Side-chain swaps in an antibody against a fimbrial protein

The surface this antibody covered was mostly loops, with a patch of strand alongside them, on a fimbrial protein from Enterobacteriaceae. The binder was an Fv, a pair of heavy and light variable domains. All the structures were predicted by computer, and every outcome was calculated from their interfaces, not measured.

Here was the target: MNYRTLLRIVAGGLYMLISGTACSSGNGVEIDVSGTVVASGCDVSSTSQSVPVGDFSSATFKSVNDTSAEKELPITLTNCSSDISGAAVTFSGTADADNADLLALSDTSGTGGMASGVGIEILDPNKKPVALNSLSDEIPLTAGDNALTFYLRYKATQIPVSPGNASSIMYFDLVYQ

And here was the starting antibody: VH: QVQLVQSGAEVKKPGSSVKVSCKASGYTLSTDSIHWVRQAPGQGLEWMGWILQKVGQKQYNEKFKGRVTITADKSTSTAYMELSSLRSEDTAVYYCARRSNYLGYWGQGTTVTVSS VL: DIQMTQSPSSLSASVGDRVTITCKASQNIDDNLAWYQQKPGKAPKSLISSASYLQSGVPSRFSGSGSGTDFTLTISSLQPEDFATYFCQQSYGQTFTFGQGTKVEIK

Folding the sequences together gives this model.
């Protein structure tokens, strides 16, 4: 029952394309992020957000596994109960065809022109890779407010990387300890 | 408290099919990938495929493509692996596993014996 | 397909010995490698993820190293409960292939 999340993602993706991010010479991208809080423990201040990962030049990627600059993906938890010590997260989405740990690009607008040869890598607050579709290691939490800053970046899966639109959809779920 | 509980042992004839179930409790089945791995007697581990129900994505080991079907039923929190056109070399223990830092949670295994 | 080759296929060792098991990938898999322990009649148990990250509850005598194509599992001082079969596994591509295993036996 995630129709509310899907509606927000569709609306977000649509107005971002209209706002003219495509007027840059680069491959501007926003990745809609939505999540579900599983089990009580904290409030999630935003269950849906658009994260502009930014433009990239295909010339930046010389070898498979080369990465772009990172962009923050903040997940803010509030009112965490004193009974919890941590949370684990699962980021879910369509896996890249060449590397299952990476989020595949998808044509969320239906307009085509997609970049190829890259996937989206997720990094935890310590900048360690987090595999897509896999429960992460536990991240320590304290009572009250916690700011969990994850990071997104492009990672080359094929050379050469072909420029184009770079959109996708990703979900997250939290499991409290 | 995460548990993967598999269906019981099966004895099958060559040419038939087997469908092994893997029921998850303690988490939402659809949020991470479920893998199937088998082990023939005295042999190593052989990865068969995975499913991610949330987005409907699957991948199969090419060795089994055309014979294996991996599915999941979100309403019952159960994943399935069906292997058709069974041969004697398909005699193995079949495991389901949840991806948590690679394959962190495993079912107890289901022994499938294929004999005449 | 990415092939994983383990060495040795078996070894004999005494309690207290240092044990080293290697795993080679047929292509660069970065650090996308896990190590598992399996005892007879039981499902495998995850030991190490991302080549070097020890899983919760795994004793510190286990360590992993390597990146690219060459990886090593080390048991610094073998204990009686460590006699088992060890597997490496890659998770780089869409497939999740295992090495053939290394059986560690009592000398």
């Amino acid at each position: 029952m995630n129709y509310r999340t899907l509606l927000r993602i569709v609306a977000g993706g649509l107005y971002m394309l209209i706002s003219g991010t495509a007027c840059s010479s680069g491959n501007g991208v926003e990745i809609d992020v939505s999540g579900t809080v599983v089990a009580s423990g904290c409030d999630v201040s935003s269950t849906s957000q658009s994260v502009p990962v930014g433009d990239f030049s295909s010339a930046t990627f010389k070898s498979v596994n080369d990465t772009s600059a990172e962009k923050e993906l903040p997940i803010t938890l509030t009112n965490c109960s004193s009974d919890i010590s941590g949370a684990a997260v699962t980021f879910s989405g369509t896996a890249d065809a060449d590397n299952a740990d990476l989020l595949a690009l998808s044509d969320t607008s239906g307009t085509g022109g997609m970049a190829s040869g890259v996937g989206i890598e997720i990094l935890d607050p310590n900048k360690k890779p987090v595999a897509l579709n896999s429960l992460s290691d536990e991240i320590p939490l304290t009572a009250g407010d916690n700011a969990l800053t994850f990071y997104l970046r492009y990672k080359a899966t094929q050379i050469p990387v072909s420029p184009g639109n770079a959109s996708s959809i990703m979900y997250f779920d939290l499991v409290y300890q | 408290q995460v548990q993967l509980v598999q269906s019981g042992a099966e004895v099958k004839k060559p040419g038939s099919s087997v469908k092994v179930s893997c029921k998850a409790s303690g988490y939402t089945l659809s949020t991470d990938s479920i893998h199937w791995v088998r082990q023939a007697p005295g042999q190593g581990l052989e990865w068969m495929g995975w499913i991610l129900q949330k987005v409907g994505q699957k991948q199969y080991n090419e060795k089994f493509k055309g014979r294996v079907t991996i599915t999941a039923d979100k309403s019952t929190s159960t994943a399935y692996m069906e292997l058709s056109s069974l041969r004697s070399e398909d005699t193995a223990v079949y495991y389901c596993a949840r991806r948590s830092n690679y394959l962190g949670y495993w079912g107890q295994g289901t022994t499938v014996t294929v004999s005449s | 397909d990415i092939q994983m080759t383990q060495s040795p296929s078996s070894l004999s060792a005494s309690v207290g010995d240092r044990v080293t098991i290697t795993c080679k990938a047929s292509q660069n898999i970065d650090d996308n490698l896990a190590w598992y322990q399996q005892k007879p009649g039981k499902a495998p148990k995850s030991l190490i993820s991302s080549a070097s990250y020890l899983q919760s509850g795994v004793p510190s005598r286990f360590s992993g190293s390597g990146s690219g194509t060459d990886f090593t599992l080390t048991i610094s001082s073998l204990q009686p409960e460590d006699f088992a079969t060890y597997f490496c596994q890659q998770s780089y591509g869409q497939t999740f292939t295992f090495g053939q295993g290394t059986k560690v036996e009592i000398k």

Numbering ran sequentially along each chain, not by an antibody scheme. I'll mark heavy and light residues H: and L:, and leave target residues unprefixed.

At the outset, the first and third heavy-chain loops held the stretch from Asn133 to Leu135, while H:Arg99 formed a salt bridge with Asp101. The second heavy loop lay over Gly93 to Ala95 and reached Tyr171, and the third light loop met the region around Ala97. Each variant was built on the best design so far and compared with it, so let's call that design the reference.

1. We begin with H:N101Q, in the third heavy loop. The asparagine made backbone hydrogen bonds with Ser134 and Leu135 and also bonded to Asp137. With this swap, predicted binding came out far weaker than for the reference, which stayed as it was. The variant could not be placed reliably on the target. Glutamine carries the same amide one carbon farther out, so the extra reach may have spoiled a close fit.

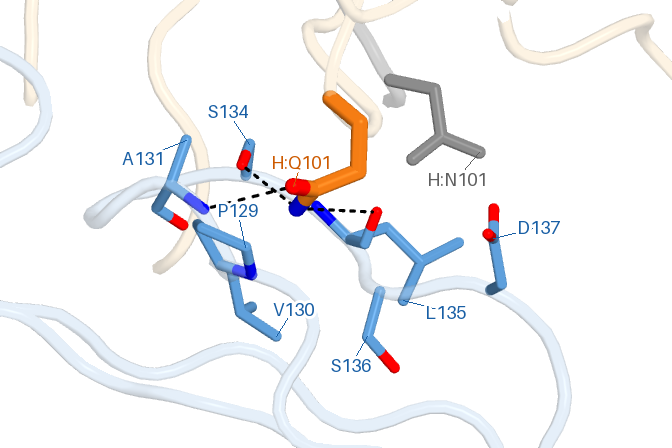
H:N101Q near Ser134, Leu135 and Asp137, with the old side chain gray, the new one orange and target residues blue. Here and below, any dashes link polar atoms that lie close in one sampled model; the discussion ignores those that don't recur across predictions.

2. H:K54R changed a lysine in the second heavy loop that rested against Tyr171. The swap improved modelled binding and became part of the reference. Arginine kept that contact, adding a hydrogen bond to Ser92 and a salt bridge with Asp173. Its broad, charged tip apparently gained enough to outweigh the nearby positive Arg4 and two losses: the H:Thr31 backbone bond to Ser92 and the L:Asp30 salt bridge with Lys155.

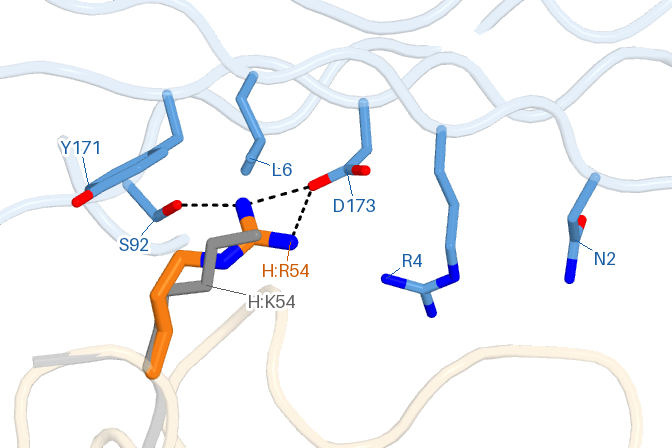
H:K54R beside Arg4, Ser92, Tyr171 and Asp173.

3. H:D32A and H:W50Y came together, in the first and second heavy loops. The aspartate lay against Ser134, while the tryptophan only grazed Ala95 and Ala100. Judged against the reference, this variant's predicted hold was far looser, and both swaps were dropped. No dependable arrangement emerged, and we cannot assign the damage to either swap alone.

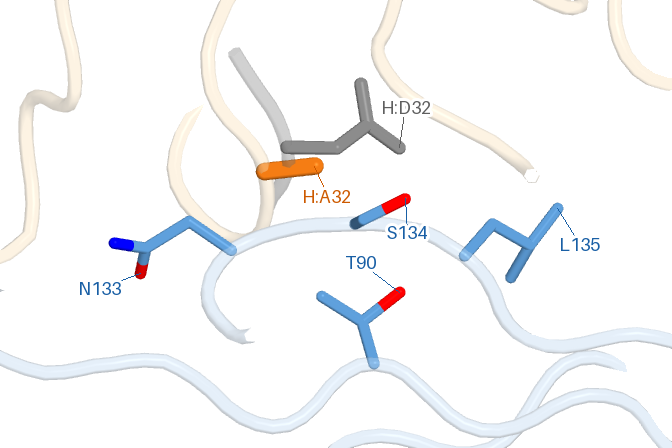
H:D32A with Thr90, Asn133, Ser134 and Leu135.

4. H:R54F put an aromatic ring in place of the arginine that touched Ser92, Tyr171 and Asp173. The computed effect on binding was strongly unfavorable, so arginine stayed. The new contacts were uncertain. Phenylalanine might stack against a tyrosine, but its ring offers neither a salt bridge nor a hydrogen bond, which probably mattered more.

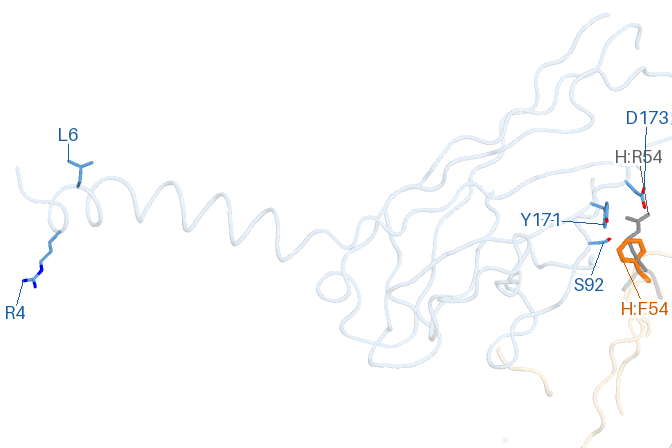
H:R54F alongside Ser92, Tyr171 and Asp173.

5. Now consider H:S33N, in the first heavy loop, where serine bonded to the backbone of Asn133 through both its own backbone and its hydroxyl. Edited this way, the antibody was expected to bind much less strongly, and serine was retained. The prediction settled on no clear complex. Perhaps the larger amide could not fit so near the target's main chain.

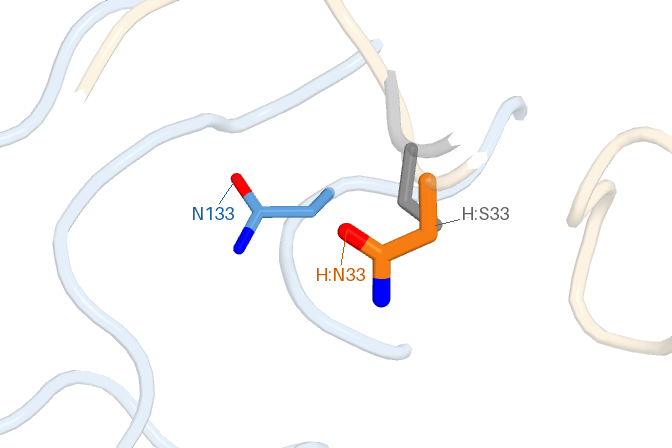
H:S33N next to Asn133.

6. H:R54E was paired with L:Q94E. The arginine engaged Ser92, Tyr171 and Asp173; the glutamine, in the third light loop, touched Ala97 and bonded to the Asp96 backbone. Once both glutamates were introduced, the modelled interaction weakened sharply, and the reference stood. The geometry was unreliable, but each new negative charge could have faced a target aspartate. Repulsion was therefore plausible at either site, though this variant could not separate them.

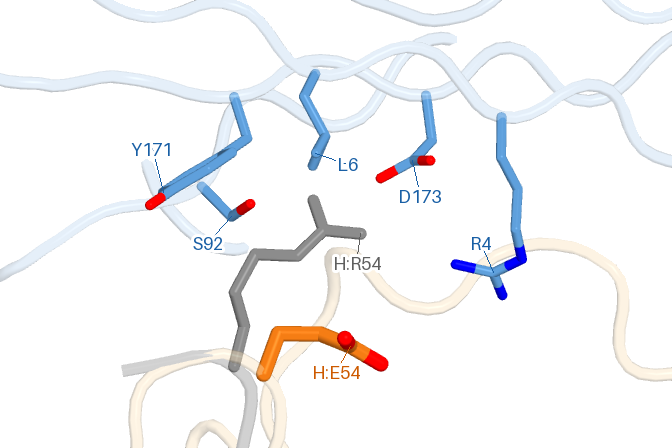
H:R54E, laid onto the earlier design's pose, near Arg4, Ser92, Tyr171 and Asp173.

7. H:T31R replaced a threonine in the first heavy loop that sat against Thr90 and Asp173. With arginine there, computed binding came out weaker than for the reference, so the swap was set aside. The arginine touched Asp173 without forming a salt bridge, and the Thr90 contact disappeared. It seems to have given up useful packing without gaining a charge partner.

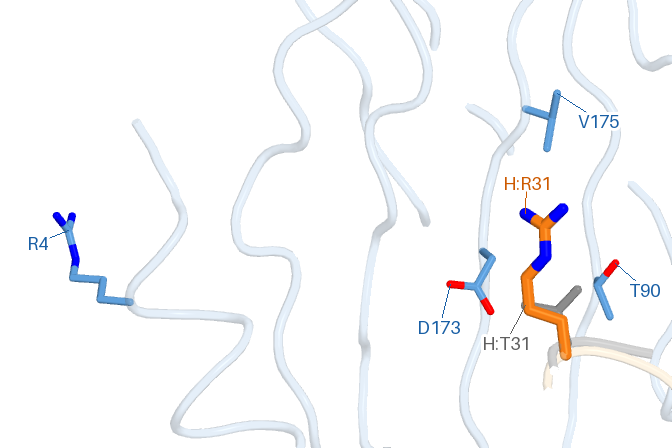
H:T31R among Arg4, Thr90, Asp173 and Val175.

8. H:S33I and H:N101S altered two hydrogen-bonding residues, the serine at Asn133 and the asparagine at Ser134. The pair greatly weakened predicted binding and was discarded. There was no trustworthy structure to inspect. Isoleucine added bulk and removed a hydroxyl, while serine shortened the other side chain; either or both could have disturbed the grip on this target loop.

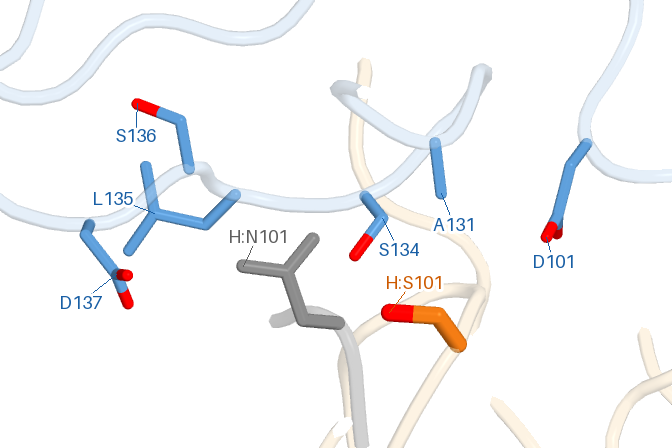
H:N101S, laid onto the earlier design's pose, near Ser134, Leu135 and Asp137.

9. Over in the third light loop, L:G93I replaced a glycine whose backbone bonded to that of Ala100. Compared with the reference, the variant's modelled grip was much looser, and glycine remained. Where the antibody would sit was unclear. Glycine permits close approaches and unusual backbone angles, and a branched side chain may have prevented either.

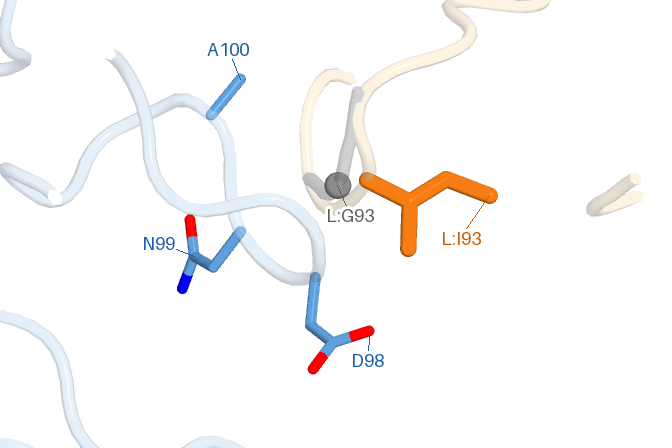
L:G93I beside Asp98, Asn99 and Ala100.

10. H:L52V shortened a leucine in the second heavy loop that leaned on Asn133. For predicted binding, the swap was favorable, and this variant became the reference. Valine still touched Asn133, while H:Asp32 gained a contact with it and H:Thr31 recovered its backbone bond to Ser92. The smaller side chain may have let the neighboring loop settle closer.

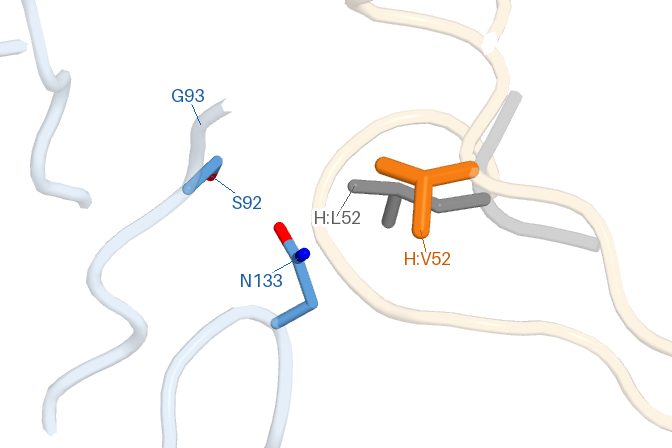
H:L52V with Ser92, Gly93 and Asn133.

11. H:R54N exchanged the arginine spanning Ser92, Tyr171 and Asp173 for a short, neutral amide. So edited, the antibody was predicted to bind less strongly, and arginine was kept. Asparagine preserved the Ser92 bond but lost Tyr171 and Asp173, and the contacts gained with H:Val52 vanished too. Light-chain gains, including the L:Asp30 salt bridge with Lys155, apparently could not make up for the missing reach and charge.

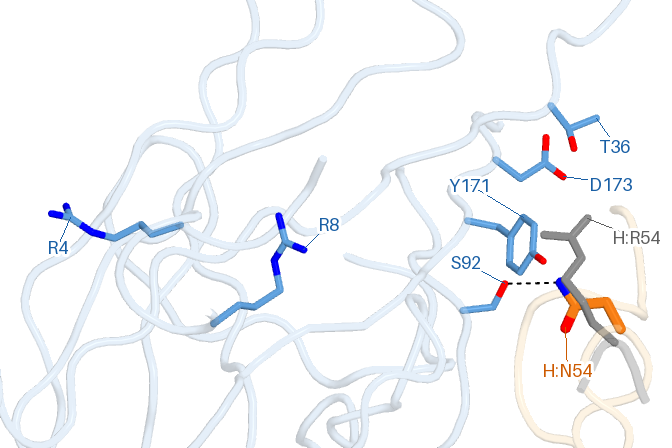
H:R54N near Arg4, Ser92, Tyr171 and Asp173.

12. L:Q94P replaced the glutamine that bonded to the Asp96 backbone and touched Ala97 and Ala100. Once proline was introduced, the computed interaction persisted at about the same strength, and the reference was unchanged. Proline lay against Ala97 and Asp98. The Asp96 bond and the L:Asp30 bond to Asn65 were lost, but L:Tyr92 took over the Ala100 backbone bond from L:Gly93, and L:Phe96 met Ala100. The gains and losses probably cancelled.

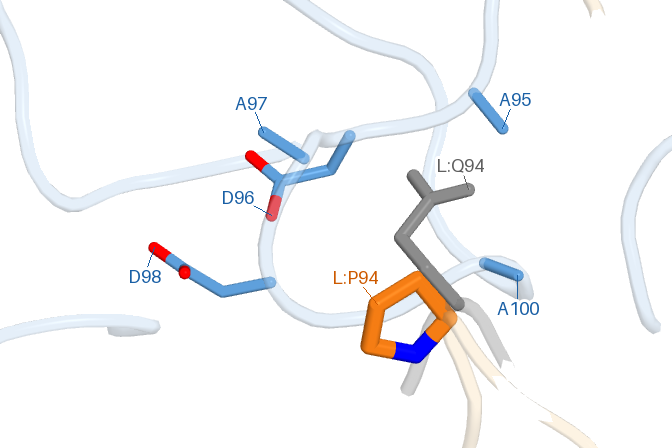
L:Q94P alongside Asp96, Ala97, Asp98 and Ala100.

13. H:S100K lengthened a serine in the third heavy loop that touched Leu135. With lysine there, predicted binding came out about equal to the reference, and the swap was not carried forward. Lysine also touched Leu135 and found no new partner, suggesting that its charged end pointed toward solvent.

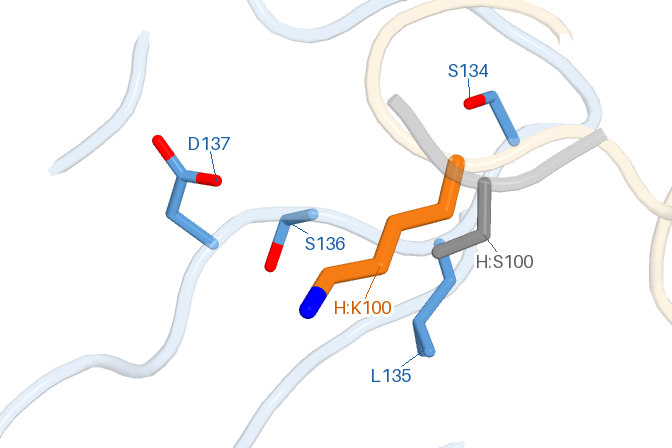
H:S100K beside Ser134, Leu135, Ser136 and Asp137.

14. H:T31I and H:D32S changed neighbors in the first heavy loop. The threonine touched Asp173 and made a backbone bond to Ser92; the aspartate lay against Asn133 and Ser134. Together, the swaps improved computed binding, and both were kept. Isoleucine nestled against Thr90, Asp173 and Val175, its backbone now bonding to Thr90, while serine retained Ser134. H:Tyr27 gained contacts with Leu135 and Val175, although H:Arg98 lost Leu135. Broader nonpolar packing or the removal of a charge may have helped, but neither swap was tested alone.

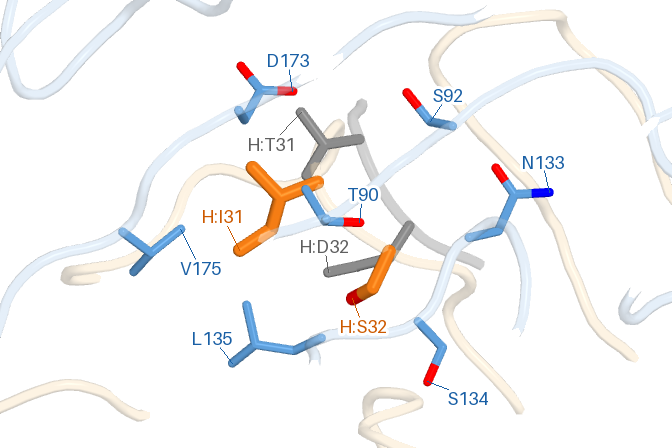
H:T31I and H:D32S with Thr90, Ser134, Leu135, Asp173 and Val175.

That brought us to the best design overall, carrying H:T31I, H:D32S, H:L52V and H:K54R. Its interface was modelled with confidence, and its predicted binding was far better than at the start.

Its sequence was: VH: QVQLVQSGAEVKKPGSSVKVSCKASGYTLSISSIHWVRQAPGQGLEWMGWIVQRVGQKQYNEKFKGRVTITADKSTSTAYMELSSLRSEDTAVYYCARRSNYLGYWGQGTTVTVSS VL: DIQMTQSPSSLSASVGDRVTITCKASQNIDDNLAWYQQKPGKAPKSLISSASYLQSGVPSRFSGSGSGTDFTLTISSLQPEDFATYFCQQSYGQTFTFGQGTKVEIK

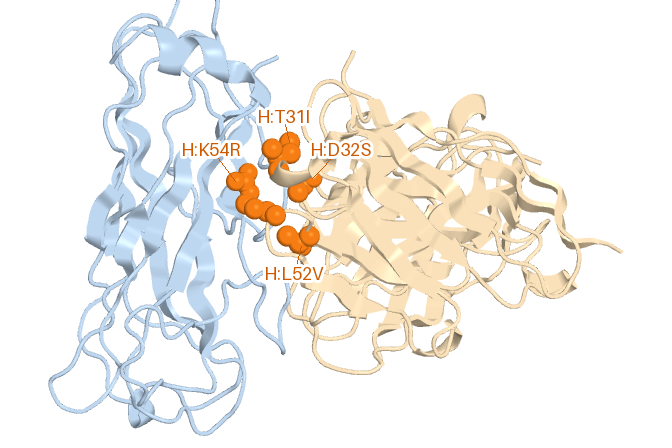
The whole final complex, with the target pale blue, the binder pale orange and side chains that differ from the start as orange spheres.

So what did this target want from a binder? On the strands, the predictions favored H:Arg54, long and positive enough to engage Ser92, Tyr171 and Asp173 together. Nearby, they favored the compact, nonpolar H:Val52, and the hydrophobic H:Ile31 paired with a small, neutral H:Ser32.

Along the target's loops, they favored keeping H:Ser33, H:Asn101 and L:Gly93, short residues that made backbone hydrogen bonds. H:Arg99 and H:Gln57 also supplied polar contacts there, though neither was varied. H:Ser100 and L:Gln94 each tolerated a swap without benefit.

The predictions argued against replacing H:Arg54 with a neutral side chain, against arginine at H:31, and, less certainly, against adding acids opposite the target's aspartates. Above all, they favored avoiding extra bulk at H:33, H:101 and L:93, where the antibody's backbone met the target.